Target, an ImmA/IrrE family metallo-endopeptidase from Bacteroidales: MIRQELNITVKGKKWHVTAFYPVTRYHVNEIMHTLRDLGCDGYSLKRAYMNLSTGQVNNGLTFSNFFSRESVVVFAMSTSPEQYFNLIVHELHHLSVHVAVANGLDLEGEETCYINGDIAQMMFPTIKRLICDCHDKDIDVKLEKHAT

Starting design, a 64-residue minibinder: RAGLLSDDDPGAERELAKLFKEARKEAKTLEEYIEILAKKLGVSEEQARTLGEDNWESLKAQQR

A model of the two together, with the target as the first chain:
């Protein structure tokens, strides 16, 4: 599991993002600790636990604390490179909407679009590793290919 | 609190955006806006201050 920390600037202030990928059911306790530290509690914390505990592939979640200007995004394992990219785009949309809502931005405006693109650009070196050839997995995966 | 989880109820993101827009319309000053946000979100004014300051001007630009 990779933990990546990013800062974006929105209206002259930082917004902090912690990204976890890929996440399995064996990482649930670490993610839940992070969520609690960010102020996730009650019903939201229970829903996050149920989501992460399924161990489902192609699954994710996004949590944002609007008072502290912090978010966590979580990406599970994926069945293919294309599905993993779909998952990433899905969760980044939630994240961009959270940031836009907190900062009073038009959800359909260009500024919100640029936030989404900026986050994706910062994450791309890690996304590329996870989708393409990265680590000892590459030897076995080369024979399987990123087909489909 | 004022956390938002993507796995929450459908439309929660839009409902929160609407809450901010409505509170912004109700307020005549930033301090009044912070008071209204604190009440609507169930938090202290100290907690709501940063959030209110962050979106006060942007929400005015969205009004008509």
């Amino acid at each position: 599991m990779i933990r990546q920390e990013l800062n974006i600037t929105v209206k002259g202030k930082k917004w902090h993002v912690t990204a976890f990928y890929p996440v399995t059911r064996y990482h649930v306790n670490e993610i839940m600790h992070t969520l609690r530290d960010l102020g996730c509690d009650g019903y939201s914390l229970k829903r996050a636990y149920m989501n992460l505990s399924t161990g489902q592939v192609n699954n994710g979640l996004t949590f944002s604390n609007f008072f502290s200007r912090e978010s966590v995004v979580v990406f599970a394992m994926s069945t293919s490179p294309e599905q993993y990219f779909n998952l990433i785009v899905h969760e980044l949309h939630h994240l961009s909407v959270h940031v836009a809502v907190a900062n009073g931005l038009d959800l359909e405006g260009e500024e919100t679009c640029y936030i989404n693109g900026d986050i994706a650009q910062m994450m791309f070196p890690t996304i590329k590793r996870l989708i393409c050839d990265c680590h000892d997995k590459d030897i076995d995966v080369k024979l399987e290919k990123h087909a489909t | 609190r004022a956390g938002l989880l993507s796995d929450d109820d459908p439309g929660a993101e839009r409902e929160l955006a609407k809450l901010f827009k409505e509170a912004r319309k109700e307020a005549k000053t930033l301090e009044e806006y912070i008071e209204i946000l604190a009440k609507k979100l169930g938090v202290s004014e100290e907690q709501a201050r940063t959030l209110g300051e962050d979106n006060w001007e942007s929400l005015k630009a969205q009004q008509r």

The site centers on a target strand, G60 to N65, and the loop after it, which carries F66 and F67. On one side is a helix bearing H94, V97, H98, V101, A102 and N103, followed by the G104 to D106 loop. On the other is a helix with S44 and R47. The charged K13 and R69 lie at the edge.

The starting binder pairs a short strand, L4 to S6, with the target's strand. Its first helix lies against target H94 to V101, and its third runs from target F67 toward D106. All structures and outcomes here are computed predictions, not measurements. Each design is made from, and compared with, the current lead, which is at first the starting design.

## Design 1: L51F

L51F, in the binder's third helix, is strongly disfavored by the calculation. The leucine rests against target F66, F67 and A102. Phenylalanine keeps the aromatic neighbors but loses A102, and binder Q47 comes into contact with target F67 as binder L41 leaves it. A rigid ring probably fits this space less well than a smaller, branched side chain, even though both are hydrophobic.

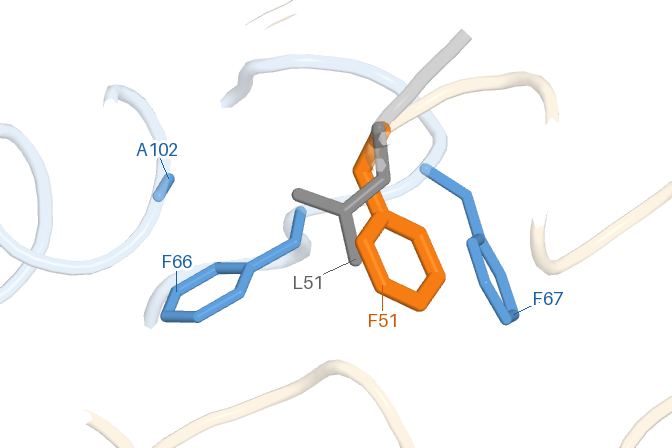
L51F beside target F66, F67 and A102, with the old side chain in gray, the new one in orange and target residues in blue. These views use one predicted model apiece and draw its polar contacts as dashes; the text goes by what most predictions agree on, which may be fewer bonds.

## Design 2: N55I

The calculation disfavors N55I, one turn further along the same helix. The asparagine hydrogen-bonds to the backbone of target A102 and lies against N103. Isoleucine touches target A102 and G104 but has no polar group to offer the backbone, which may be the main cost. Binder A17 and L59 also lose their contacts with target V101 and G104, and a new salt bridge from binder D8 to target R47 does not make up the difference.

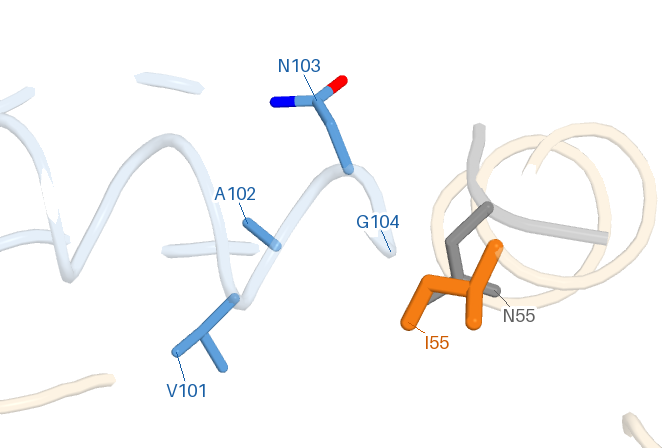
N55I with target V101, A102, N103 and G104.

## Design 3: L5N and D54E

Swapping L5N in the strand together with D54E in the third helix is disfavored. Binder L5 fills a largely nonpolar patch made by target S44, A48, L61 and F63, whereas asparagine makes only a hydrogen bond to the S44 backbone. Binder D54 forms salt bridges with target K13 and R69, and the longer glutamate keeps just the one to R69. Binder L41 and V43 also leave target F67. The lost leucine packing is a plausible cause, but the swaps cannot be judged separately.

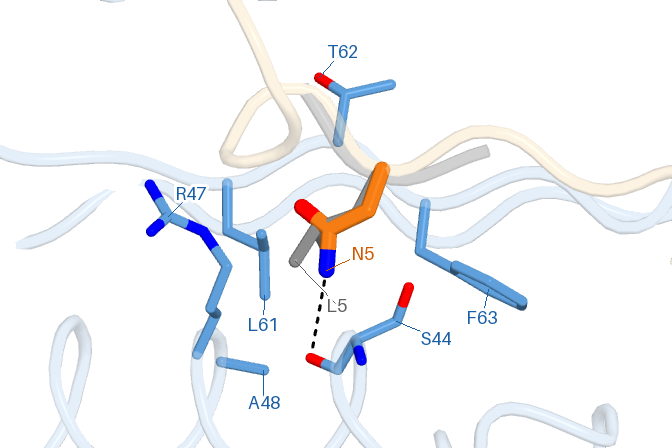
L5N with target S44, R47, A48, L61, T62 and F63.

## Design 4: A48F

A48F, in the third helix, is heavily disfavored. The binder's alanine only grazes target F67, and with phenylalanine there the complex cannot be placed reliably, so there are no new contacts to read. One possibility is that the ring has no room, either against the target or among the binder's own helices.

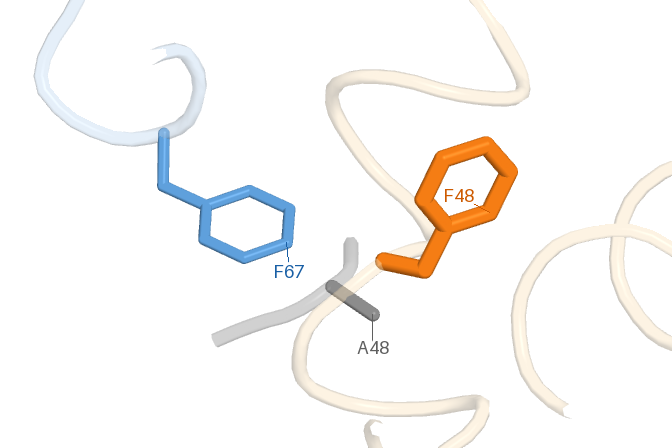
A48F next to target F67.

## Design 5: L4H and S58Q

The pair L4H and S58Q is disfavored by a wide margin. In the strand, histidine keeps the leucine's backbone hydrogen bond to target S64 and its packing against F66 and H98, though with a more polar side chain. In the third helix, the short serine hydrogen-bonds to the backbone of target N103. Glutamine loses that bond and lies against target K11, G104 and L105. The backbone of binder D7 also lets go of target R47. Either swap, or both, could be responsible.

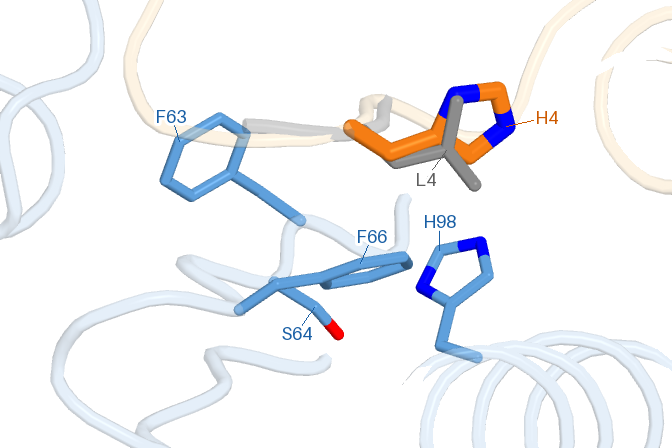
L4H with target F63, S64, F66 and H98.

## Design 6: E13D

E13D, in the first helix, comes out disfavored. The binder's glutamate hydrogen-bonds to target H94 and H98 and lies along V97 and H98. Aspartate retains only the contact with V97. Since the charge is unchanged, reach is the likely issue: one methylene shorter, the carboxylate no longer meets the histidines.

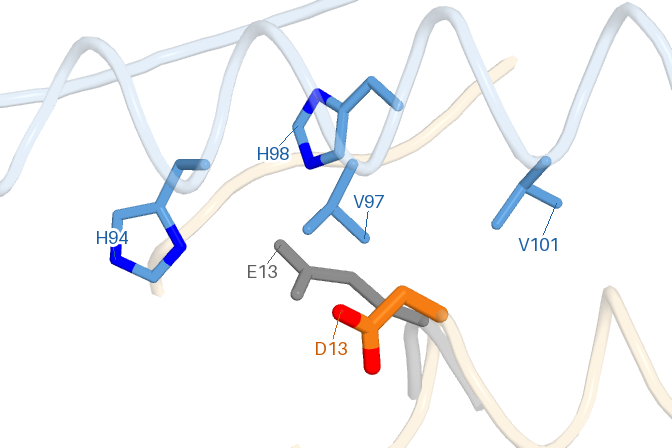
E13D with target H94, V97, H98 and V101.

## Design 7: L51E

The calculation strongly disfavors L51E in the third helix. Glutamate touches the same target residues as leucine, F66, F67 and A102, but brings a charge into nonpolar surroundings, where shedding water is costly. As with L51F, binder L41 loses target F67. Taken together, the variants suggest that this position needs both the shape and the hydrophobicity of leucine.

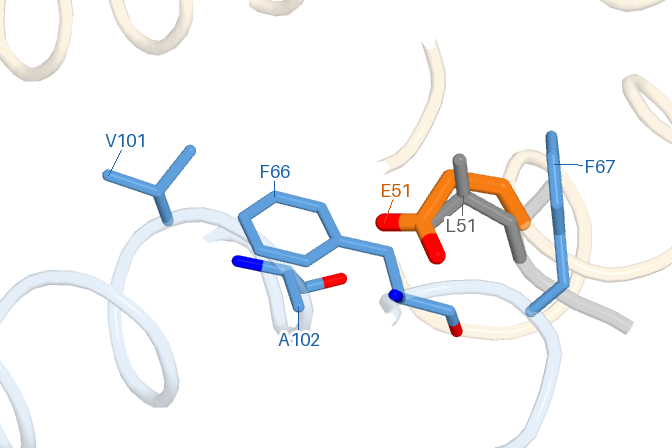
L51E with target F66, F67, V101 and A102.

## Design 8: D54G

D54G, in the third helix, is favored by the calculation and becomes the current lead. It gives up the salt bridges to target K13 and R69, and glycine hardly reaches those residues or A102 and N103. Exposed salt bridges often contribute little, because water competes for both partners.

The binder's strand also shifts. G3 now makes a backbone hydrogen bond with target F66, while L4 leaves target S64, F66 and H98 for F63 and N65. The gain may come from this rearrangement, but the contacts do not show how a distant swap would produce it.

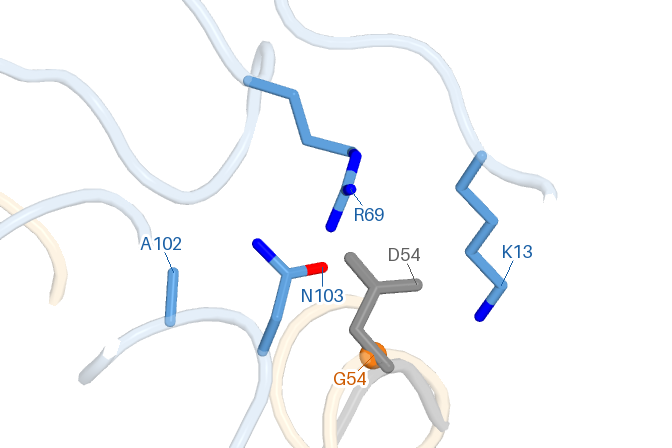
D54G with target K13, R69, A102 and N103.

## Design 9: T50I and Q62L

T50I and Q62L, both in the third helix, are favored together and join D54G in the current lead. Binder residue 50 lies against target F67 before and after, and isoleucine offers that ring a fully nonpolar surface. At binder position 62, leucine drops the glutamine's hydrogen bonds to the backbone of target G104 and L105 but stays against D106. Better hydrophobic packing could explain the gain, as could leucine's liking for helices. Neither swap is tested alone.

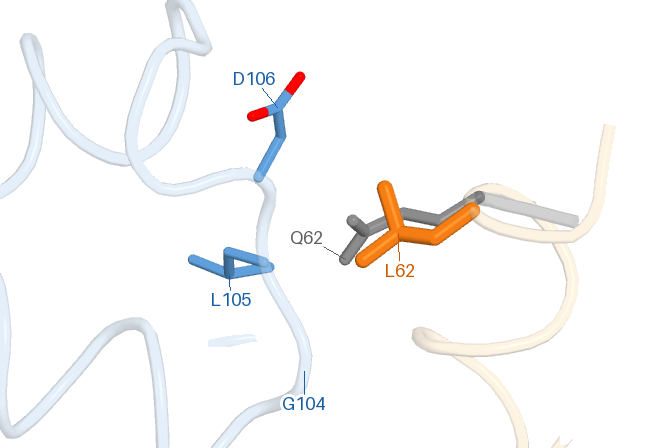
Q62L with target G104, L105 and D106.

## Design 10: L4I and S6D

The calculation disfavors the strand swaps L4I and S6D. In the current lead's shifted strand, L4 and S6 both touch target F63, and L5 sits between them against target F66 and H98. Isoleucine keeps the contacts of L4 with target F63 and N65. Aspartate loses the serine's contact with F63 and finds no firm partner, and binder F20 comes away from target F66. That points toward S6D, without ruling out a cost from L4I.

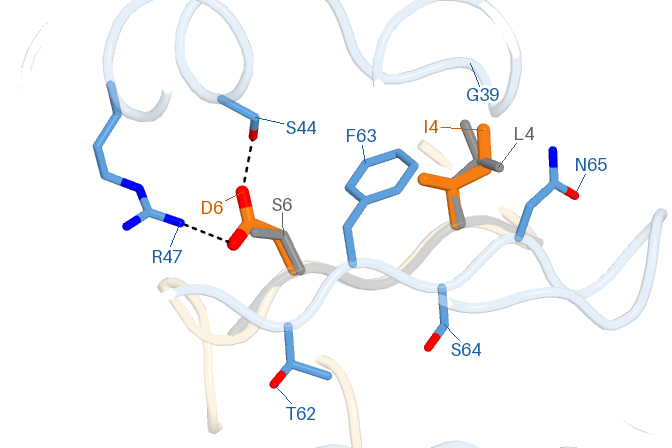
L4I and S6D with target G39, S44, R47 and T62 to N65.

## Design 11: D7M and K39E

D7M, just after the strand, with K39E in the second helix, is disfavored. Binder D7 hydrogen-bonds to the backbone of target T62 and lies against L61, T62 and H94, although it is close to the like-charged E91. Methionine removes that repulsion but loses the hydrogen bonds, settling against target R47, N51 and L61. Binder L4 returns to its starting place at target S64, and binder G3 loses target F66.

Binder residue 39 makes no lasting target contact in either form. D7 may therefore help hold the shifted strand, though an indirect effect of K39E remains possible.

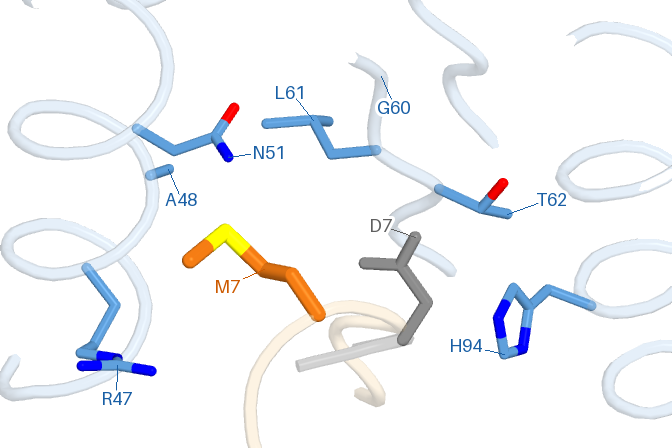
D7M with target R47, A48, N51, G60, L61, T62 and H94.

## Design 12: G42N

G42N, in the loop between the second and third helices, is neither favored nor disfavored, and the current lead is kept. Neither residue has a lasting contact with the target. Asparagine can adopt many of the turn geometries that glycine does, which may be why the loop tolerates it.

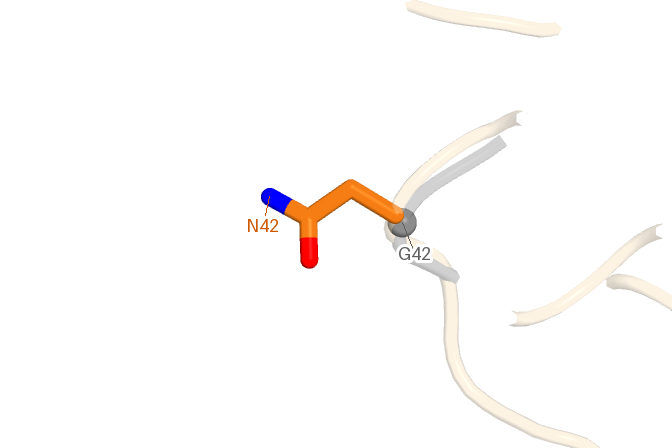
G42N, with no target residue near enough to be drawn.

## Design 13: G52A

The calculation is essentially indifferent to G52A in the third helix, so the swap is not carried forward. Neither glycine nor alanine engages the target here. Alanine generally stabilizes a helix, but any such benefit does not show in the predicted binding.

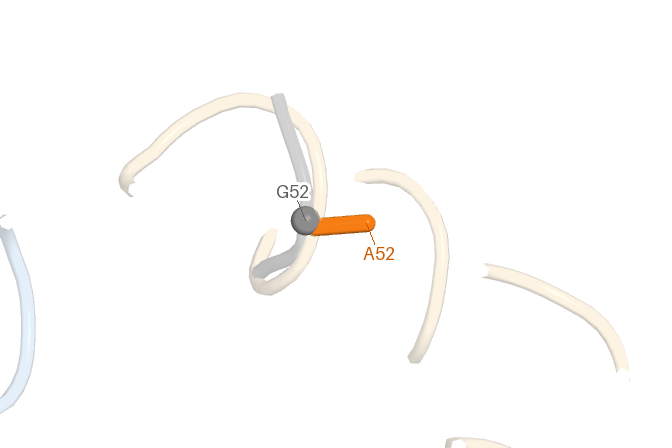
G52A, with no target residue close enough to show.

## Design 14: L5K

L5K, in the strand, is disfavored. In the current lead, L5 makes a backbone hydrogen bond with target S64 and nestles against F66 and H98. Lysine ends up by target A48 and F63, with its positive charge close to R47, and binder G3 and L4 lose their contacts in the shifted arrangement. As the earlier design containing L5N also hints, this position seems to need a hydrophobic side chain whichever way the strand lies.

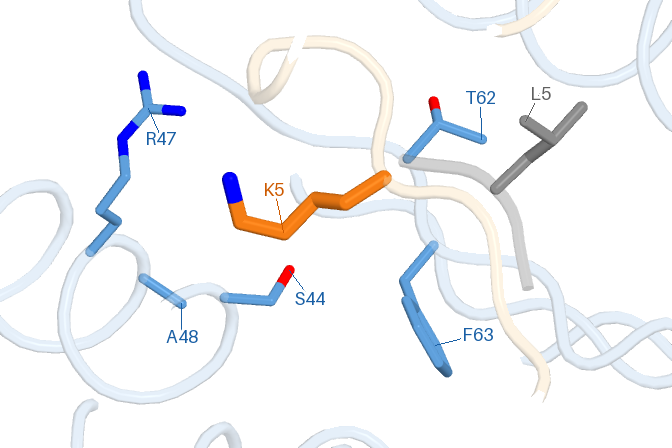
L5K, with the old binder laid onto the new pose, beside target S44, R47, A48, T62 and F63.

## Design 15: L5K and S6D

Combining the strand swaps L5K and S6D is strongly disfavored. Lysine now lies against target T62 and H98, without the leucine's hold on S64 and F66. Aspartate loses the serine's contact with target F63 and only brushes T62 and H98. Binder F20 leaves target F66, as in the other design containing S6D. The drop is larger than for L5K alone, which suggests that an unpartnered charge at position 6 adds a cost of its own.

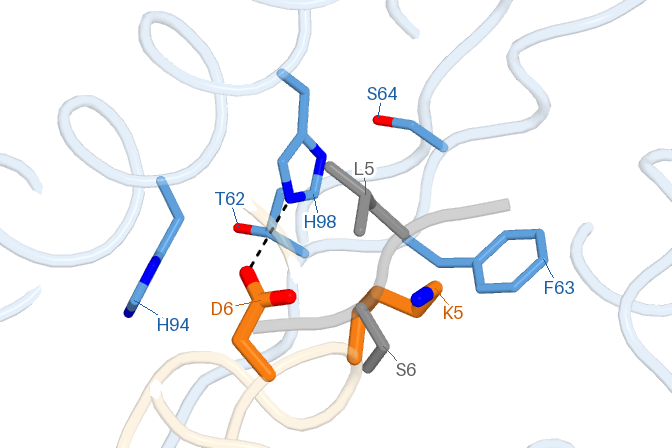
L5K and S6D, with the old binder laid onto the new pose, beside target T62, F63, S64, H94 and H98.

## Design 16: L59Y

The calculation heavily disfavors L59Y, late in the third helix. The leucine rests on target G104, and with tyrosine the prediction gives no dependable arrangement of the complex. The larger ring may not fit against this loop, but there are no contacts to confirm that.

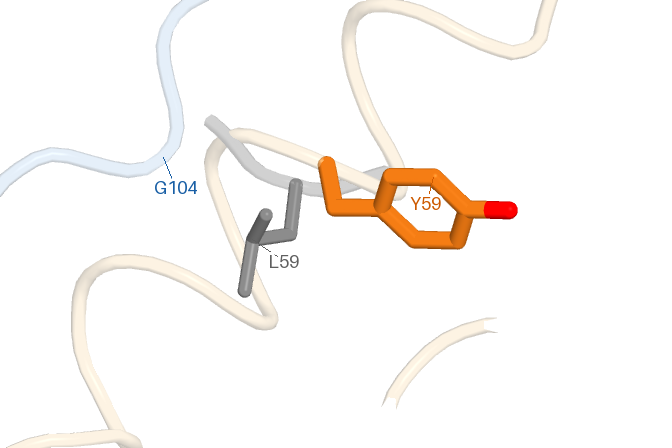
L59Y next to target G104.

## The final design

The best design overall is design 9, which carries T50I, D54G and Q62L. It is favored over the start, and its interface is predicted with confidence.

Final sequence: RAGLLSDDDPGAERELAKLFKEARKEAKTLEEYIEILAKKLGVSEEQARILGEGNWESLKALQR

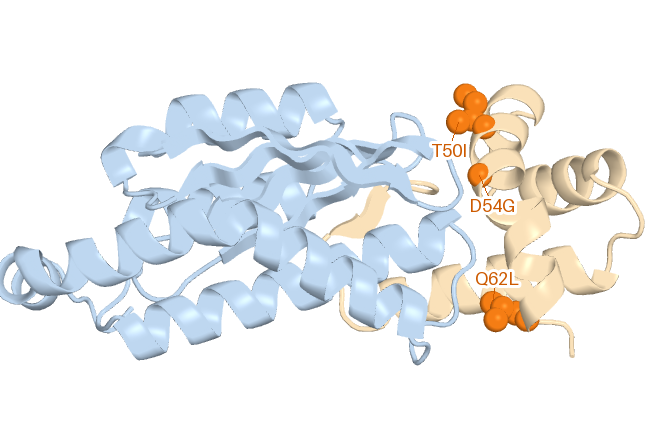
The whole final complex, with the target in pale blue, the binder in pale orange and the side chains that differ from the start as orange spheres.

## What the predictions favor

The predictions favor a binder that pairs its backbone with the target's strand and surrounds the neighboring aromatic residues with nonpolar side chains. In the final design, binder G3, L5 and D7 hydrogen-bond to the backbone of target F66, S64 and T62. Binder L5, L16, F20 and L51 gather around target F66, while I50 and L51 cover F67. Leucine is preferred at binder positions 5, 51 and 59, although their replacements sample only a few alternatives.

The favored polar residues are those that reach a specific partner. Binder position 13 needs glutamate's length to meet target H94 and H98. Position 55 does better with asparagine than isoleucine, and S58 supplies a hydrogen bond to the backbone of target N103. Not every polar contact needs keeping: the salt bridges from position 54 and the hydrogen bonds from position 62 are both absent from the best design.

The calculation argues against aromatic rings at binder positions 48, 51 and 59, against charges at 5 and 51, and probably against aspartate at 6. Small swaps at positions 42 and 52, which do not engage the target, leave the predicted binding about the same.